Biochemist: The target is a putative integron gene cassette protein from bacteria.

Target sequence: MIFAVATDESTLFVFDSIAEAIAYCEGIDVENGGWIFWDDAGAALKAEVLTPAHHGRFAIGGGTYRLIQAPDKPSLVASIDRIRHIDSNPHFATLSAARDHLKNARKASQSGA

Starting binder: NLADPTVTPPQLEHRERRAARYAATLRAGGRLTPKQLDIARDFLRQARRNRSYRPAADRLRRELGQ

Modelled complex:
């Protein structure tokens, strides 16, 4: 499960996989800072551009990237109070539900160390 | 032949909603960042191929002064 925020709307999206997140979040937008990503535990991810997006006359977008760990960036738990909306998804009906999930997952991971 | 097969209906809808917000920002006297201008130009390019975006594209083009 991957979390992403559309930064111009402050809307949280929830994807079932990295592949689904990449298929929805276009490379052109990612390169322009339009998306911020986190993993299932709410740890920050960043895009590593593999092929830059095109700004050509005919083919717009393109580009490829992968998601890698970004431990220097804020967690989703630290950011979630600034997020205004949540997109319809099968996992969470509300931002509060997503926040509670992330806080509980973080506690379980730290306790189980 | 110029269509991107990885562009999905949700991605196209997201592009349209964003263009409408940019037009509203400009109409309210705000400004777009250089990166937002690039995104806006990309949307206007896509609207040449997708007639359903014509109302949003025309509004954004007017607010940009194009």
């Amino acid at each position: 499960m991957i979390f992403a925020v559309a930064t111009d709307e402050s809307t949280l999206f929830v994807f079932d996989s990295i592949a689904e997140a990449i298929a929805y979040c276009e490379g052109i937008d990612v390169e322009n800072g339009g998306w911020i990503f986190w993993d299932d535990a709410g740890a920050a991810l960043k895009a590593e551009v593999l092929t830059p997006a095109h700004h050509g006359r005919f083919a717009i977008g393109g580009g490829t990237y992968r998601l890698i760990q970004a431990p220097d960036k804020p967690s989703l738990v630290a950011s979630i109070d600034r997020i205004r909306h949540i997109d319809s998804n099968p996992h969470f009906a509300t931002l509060s539900a997503a926040r509670d999930h992330l806080k509980n997952a973080r506690k379980a991971s730290q306790s189980g160390a | 032949n110029l269509a991107d097969p990885t562009v999905t209906p949700p991605q196209l809808e997201h592009r349209e909603r964003r263009a409408a917000r940019y037009a509203a920002t400009l109409r309210a006297g705000g400004r777009l960042t250089p990166k937002q201008l690039d995104i806006a130009r990309d949307f206007l390019r896509q609207a040449r191929r997708n007639r359903s975006y014509r109302p949003a594209a025309d509004r954004l083009r007017r607010e940009l002064g194009q």

Structural biologist: All structures and outcomes here are computed predictions, untested by experiment.

Biochemist: Binder Arg18 forms a salt bridge with target Asp29, and binder Lys35 rests against target Asn32. What happens to affinity with Arg18 to Leu and Lys35 to Glu?

Structural biologist: Predicted affinity falls, and no reliable binding arrangement emerges. Losing positive charge beside an acidic surface may be responsible, though the substitutions can't be separated.

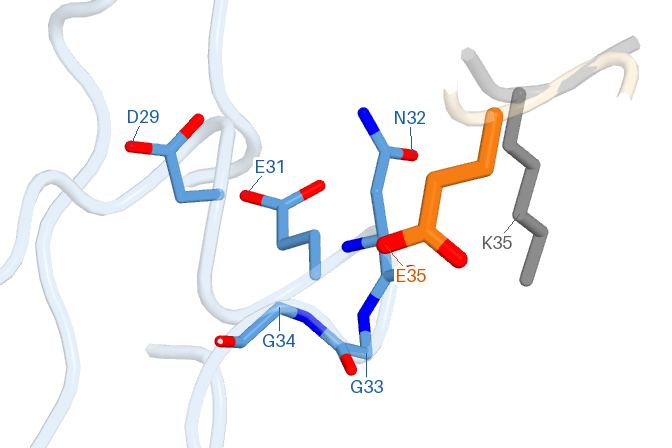
Lys35 to Glu, overlaid on the parent's pose, with the old side chain gray, the new one orange, and target residues including Asp29, Glu31 and Asn32 blue. Throughout, dashed lines are the polar contacts of just the one model drawn; the text goes by what most predictions agree on, which may be fewer bonds.

Biochemist: Binder Leu2 grazes target Phe58. Does Leu2 to Ala, with Lys35 to Ala beside target Asn32, leave the target bound more firmly?

Structural biologist: No, less firmly in the prediction, and the binder's placement becomes uncertain. Either shortened side chain could have lost useful contact.

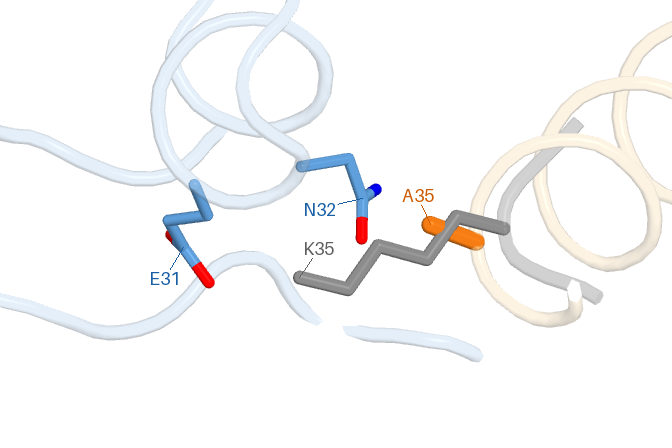
Lys35 to Ala, near target Glu31 and Asn32.

Biochemist: What does Arg18 to Ile alone do to affinity, replacing the partner of target Asp29?

Structural biologist: It reduces predicted affinity, leaving no dependable pose. Isoleucine cannot form a salt bridge, which probably explains the loss.

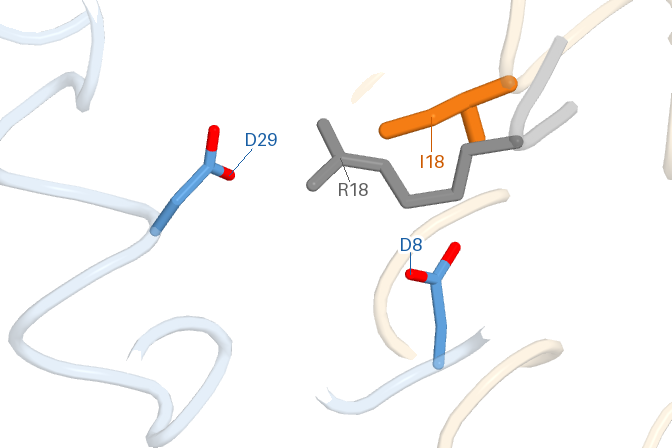
Arg18 to Ile, near target Asp8 and Asp29.

Biochemist: Should I prioritize Leu2 to Lys with Arg18 to Val, changing the residues that meet target Phe58 and Asp29?

Structural biologist: No particular reason; predicted binding is about unchanged. Lys2 has no stable contact, and Val18 just brushes target Asp8. The binder shifts, losing its Arg49 hydrogen bond, but its Arg15 now pairs with target Asp29, which may compensate.

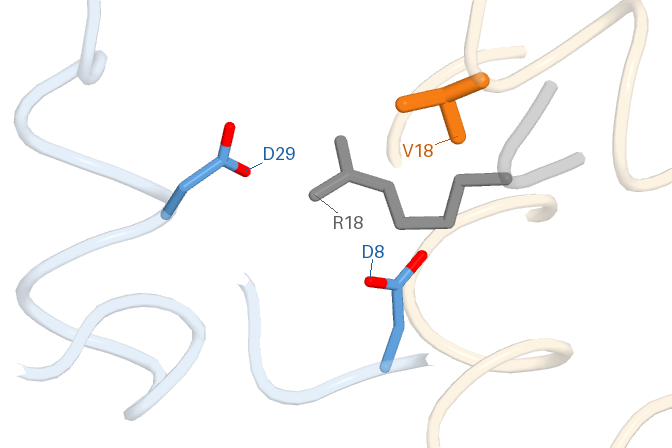
Arg18 to Val, near target Asp8 and Asp29.

Biochemist: What happens to affinity with Arg18 to His, again at the bridge to target Asp29?

Structural biologist: Computed affinity falls, with no clear docking position. Histidine is shorter and mostly neutral, so it is probably a poor partner for that carboxylate.

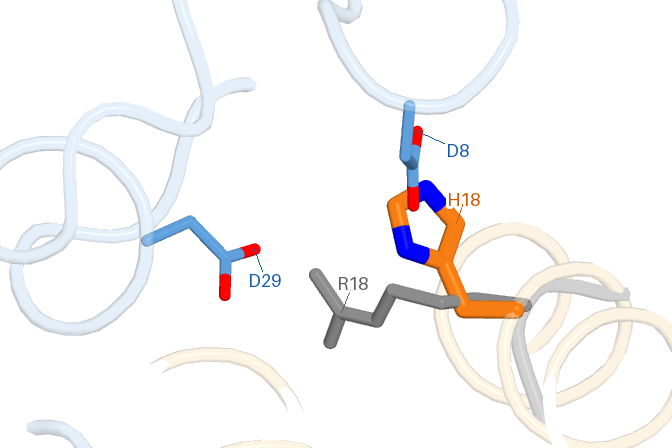
Arg18 to His, overlaid on the parent's pose, near target Asp8 and Asp29.

Biochemist: Binder Gln11 hydrogen-bonds to the target's Ala23 backbone and lies against its Glu26. Does Gln11 to Leu, with Lys35 to His beside target Asn32, give a firmer hold?

Structural biologist: No, a weaker one is predicted, without a trustworthy pose. Leucine's side chain cannot make that hydrogen bond, though either substitution could be responsible.

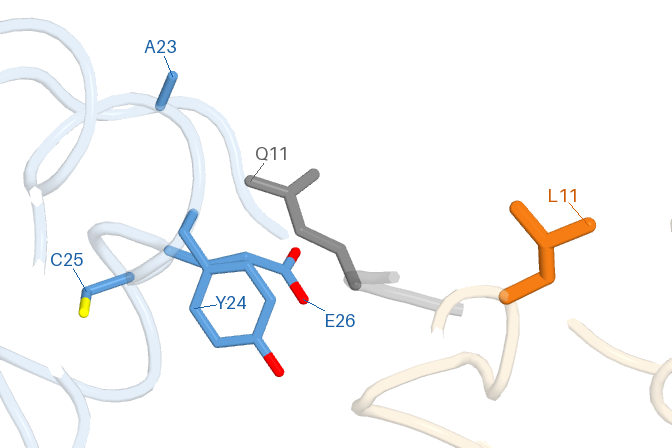
Gln11 to Leu, overlaid on the parent's pose, near target Ala23, Tyr24 and Glu26.

Biochemist: Binder Arg21 touches target Asp8 and forms a salt bridge with target Glu9. What does Arg21 to Lys do to affinity, together with Gln11 to Asn beside target Ala23?

Structural biologist: It leaves predicted affinity about the same. In a shifted pose, Asn11 hydrogen-bonds to target Glu26 and the Tyr24 backbone, and Lys21 to the target's Asp8 backbone. Binder Arg15 gains a bridge to target Asp29, but binder Asp42 approaches the like-charged target Glu26, and binder Arg49 loses its hydrogen bond. Gains and losses may cancel.

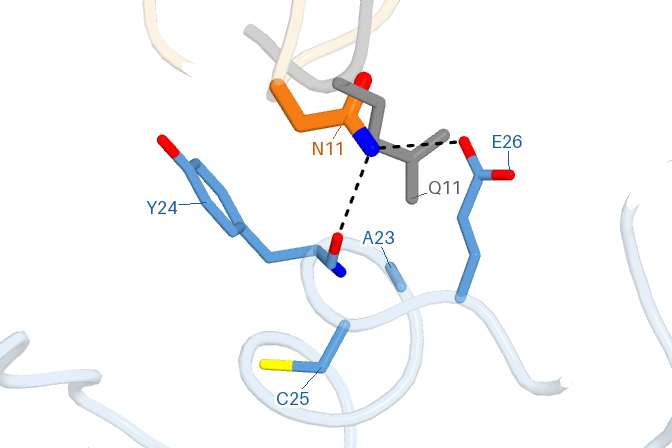
Gln11 to Asn, near target Ala23, Tyr24 and Glu26.

Biochemist: Binder Arg49 leans on target Phe58 and hydrogen-bonds to its backbone. Should I prioritize Arg49 to Phe?

Structural biologist: Yes; predicted binding rises, and this becomes the parent sequence. Phe49 still lies against target Phe58, while binder Arg45 gains a hydrogen bond to the target's Arg57 backbone. An aromatic ring plausibly suits this partly hydrophobic loop better than a charge.

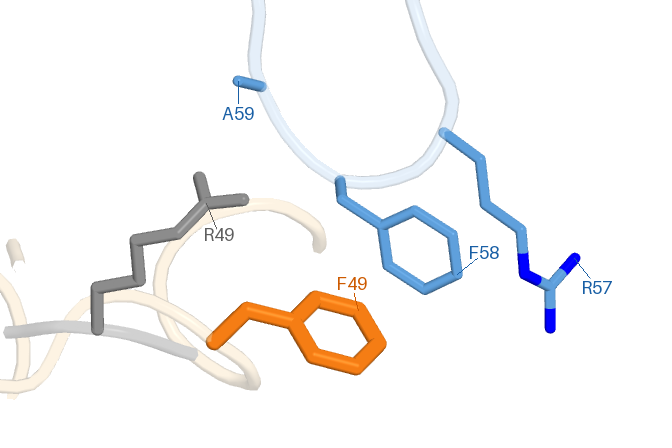
Arg49 to Phe, near target Arg57, Phe58 and Ala59.

Biochemist: On that parent, what happens to affinity with Gln11 to Asn alone, at the contact with target Ala23 and Glu26?

Structural biologist: Predicted affinity falls, and the pose is unresolved. The shorter amide may not reach the same partners. Its earlier tolerance could have depended on binder Lys21 or the shifted pose.

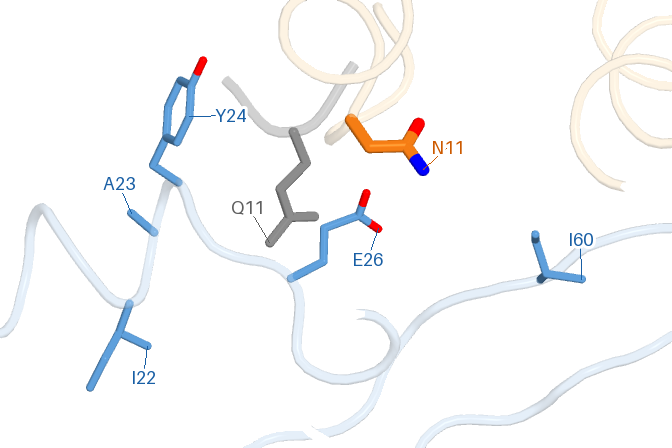
Gln11 to Asn, overlaid on the parent's pose, near target Ala23, Tyr24 and Glu26.

Biochemist: Binder Gln46 hydrogen-bonds to the target backbone at Arg57 and Ala59, and contacts its Ala59 and Ile60. Does Gln46 to Leu leave the target bound more firmly?

Structural biologist: Yes, more firmly as modelled, so Leu46 joins the parent sequence. It keeps the contacts with target Ala59 and Ile60, whose nonpolar side chains probably favor leucine. Binder Lys35 also gains hydrogen bonds to target Thr7 and the Gly33 backbone.

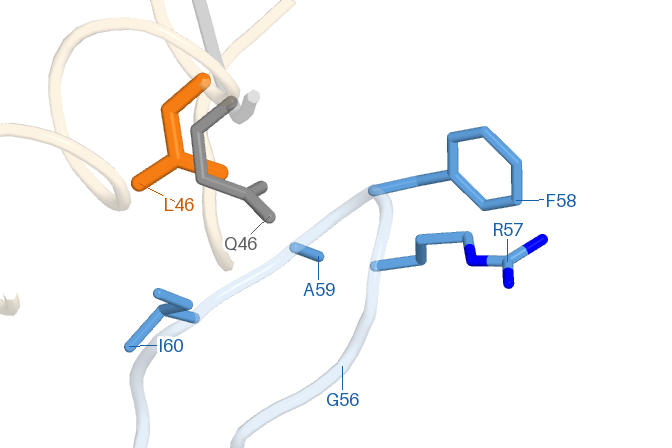
Gln46 to Leu, near target Arg57, Ala59 and Ile60.

Biochemist: Binder Asp42 hydrogen-bonds to target His55 and touches target Ile60, while binder Phe43 has no consistent target contact. What do Asp42 to Met and Phe43 to Tyr do to affinity?

Structural biologist: They raise predicted affinity greatly, and both enter the parent sequence. Met42 settles against target Ile28, while Tyr43 still lacks a steady partner. The binder shifts, bringing its Leu2 onto target Phe58, Ala59 and Ile60, while its Arg15 and Arg45 lose hydrogen bonds to that loop. Better hydrophobic contact may explain the gain, but neither substitution can be credited alone.

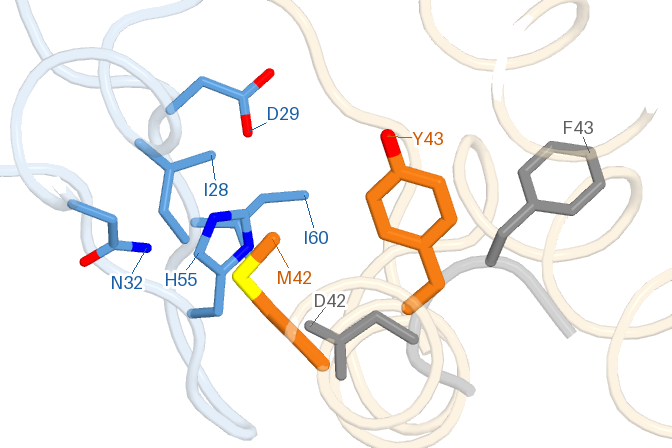
Asp42 to Met and Phe43 to Tyr, with target Ile28, His55 and Ile60.

Biochemist: Binder Arg17 hydrogen-bonds to target Tyr24 and pairs with target Asp87; binder Leu46 now sits against target His55. Should I prioritize Arg17 to Pro with Leu46 to Met?

Structural biologist: No, deprioritize it; predicted binding falls sharply. Neither new residue holds a target contact, and the binder moves, pulling its Leu2 off the target loop. Proline probably disturbs the first helix as well as removing polar contacts, though Met46 may contribute.

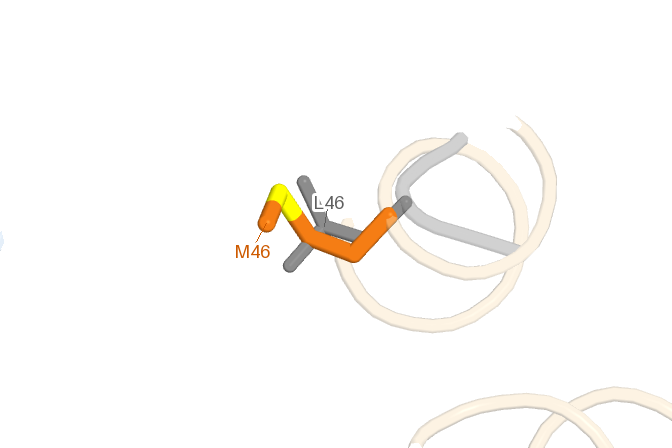
Leu46 to Met, with the parent overlaid on the new pose and no target residue close enough to draw.

Biochemist: Binder Arg18 now bridges both Asp8 and Asp29 of the target. What happens to affinity with Arg18 to Tyr?

Structural biologist: Computed affinity falls steeply. Tyr18 only skims target Ala6, Asp8 and Phe13. Some contacts rearrange elsewhere, but the likeliest cause is that a neutral ring replaces neither salt bridge.

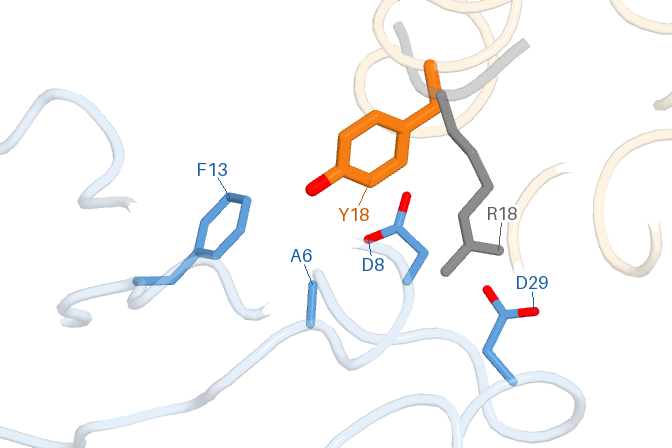
Arg18 to Tyr, near target Ala6, Asp8, Phe13 and Asp29.

Biochemist: Binder Gln36 hydrogen-bonds to the target's Asp8 backbone; binder Asn50 hydrogen-bonds to target His55 and touches target Ile60. Do Gln36 to Arg and Asn50 to Tyr give a firmer hold?

Structural biologist: No, a far weaker one is predicted. Arg36 keeps the backbone bond, while Tyr50 bonds to the target's Phe58 backbone instead. The pose changes, and binder Leu2 loses its hold on the loop. That loss may matter, but I can't assign it to either substitution.

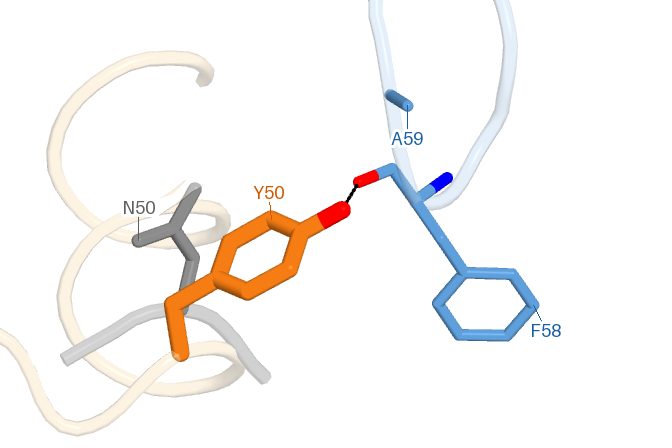
Asn50 to Tyr, with the parent overlaid on the new pose, near target Phe58 and Ala59.

Biochemist: Binder Pro10 rests on target Tyr24. What does Pro10 to Trp do to affinity?

Structural biologist: It leaves predicted affinity essentially alone, so the parent sequence stays. Trp10 contacts target Ala23 as well as Tyr24, while binder His14 trades its hydrogen bond to target Tyr24 for contact with target Phe13. The extra bulk apparently adds little.

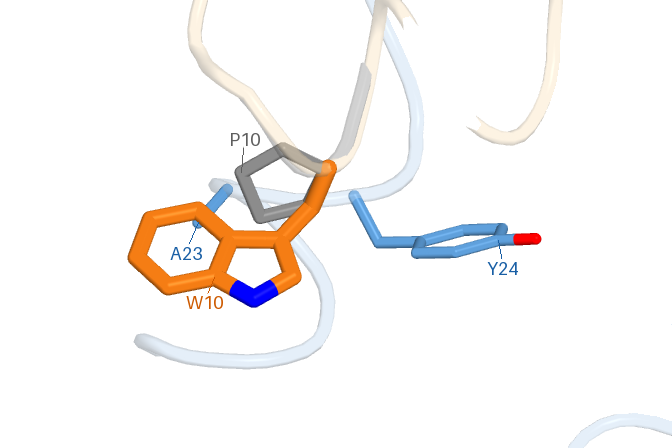
Pro10 to Trp, near target Ala23 and Tyr24.

Biochemist: Should I prioritize Arg21 to Asn, at the binder's salt bridge with target Glu9?

Structural biologist: No particular reason; expected binding is about unchanged. Asn21 scarcely reaches Glu9, and binder His14 loses its bond to target Tyr24. The contacts don't explain why this costs so little.

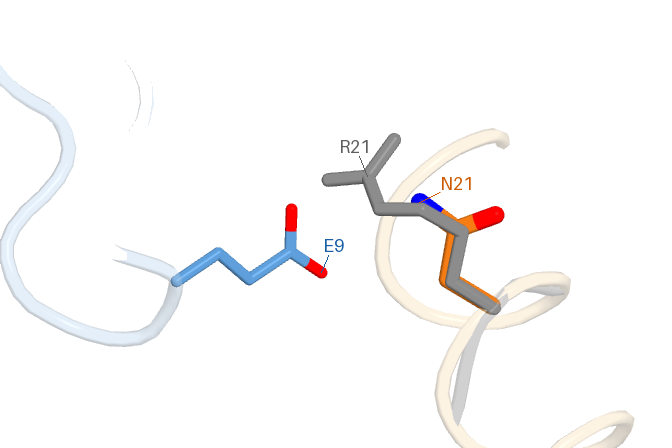
Arg21 to Asn, near target Glu9.

Biochemist: What happens to affinity with Pro10 to Ala, where the binder meets target Tyr24?

Structural biologist: Predicted affinity holds roughly steady. Ala10 keeps that contact, and binder His14 makes the same trade as in the tryptophan variant. Side-chain size seems unimportant here.

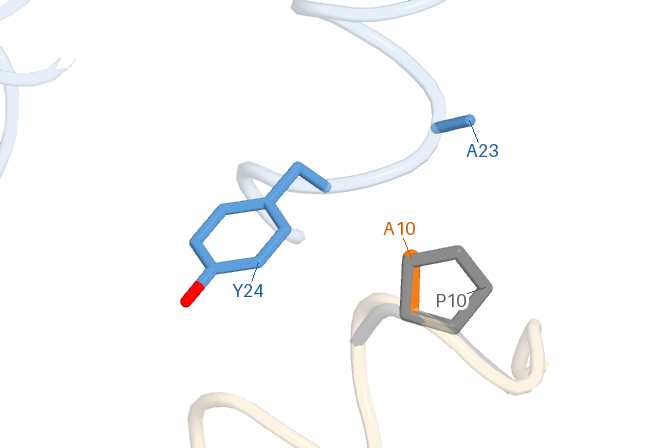
Pro10 to Ala, near target Ala23 and Tyr24.

Biochemist: Which variant is best overall?

Structural biologist: The one carrying Asp42 to Met, Phe43 to Tyr, Gln46 to Leu and Arg49 to Phe. Its interface is confidently modelled, and it is predicted to bind far better than the start.

Its sequence: NLADPTVTPPQLEHRERRAARYAATLRAGGRLTPKQLDIARMYLRLARFNRSYRPAADRLRRELGQ

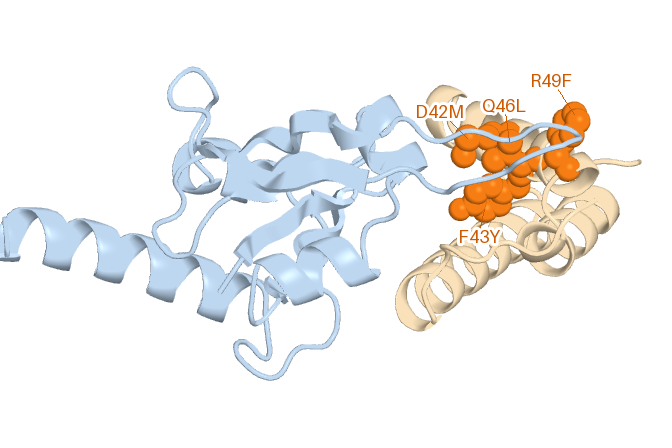
The whole final complex, with the target pale blue, the binder pale orange, and side chains that differ from the start as orange spheres.

Biochemist: What does this target want from a binder?

Structural biologist: The predictions favor positive and polar side chains on the binder's first helix. Arg18 pairs with target Asp8 and Asp29, Arg15 with target Glu26, and Arg17 with target Asp87, while Gln11 lies against target Ala23, Tyr24 and Glu26.

On the second helix, they favor hydrophobic side chains: Met42 against target Ile28, and Leu46 and Phe49 against the target loop around His55. Binder Leu2 and Asn50 hold that loop too. Met42 arrives together with Tyr43, so their separate worth is unknown.

Binder positions 10 and 21 appear tolerant. The predictions argue against replacing Arg18, whose loss is tolerated only in a variant where Arg15 takes over target Asp29. They also discourage shortening Gln11 on its own and, less certainly because the substitutions come in pairs, replacing Lys35, putting proline in the middle of the first helix, or making changes that draw Leu2 away from the target loop.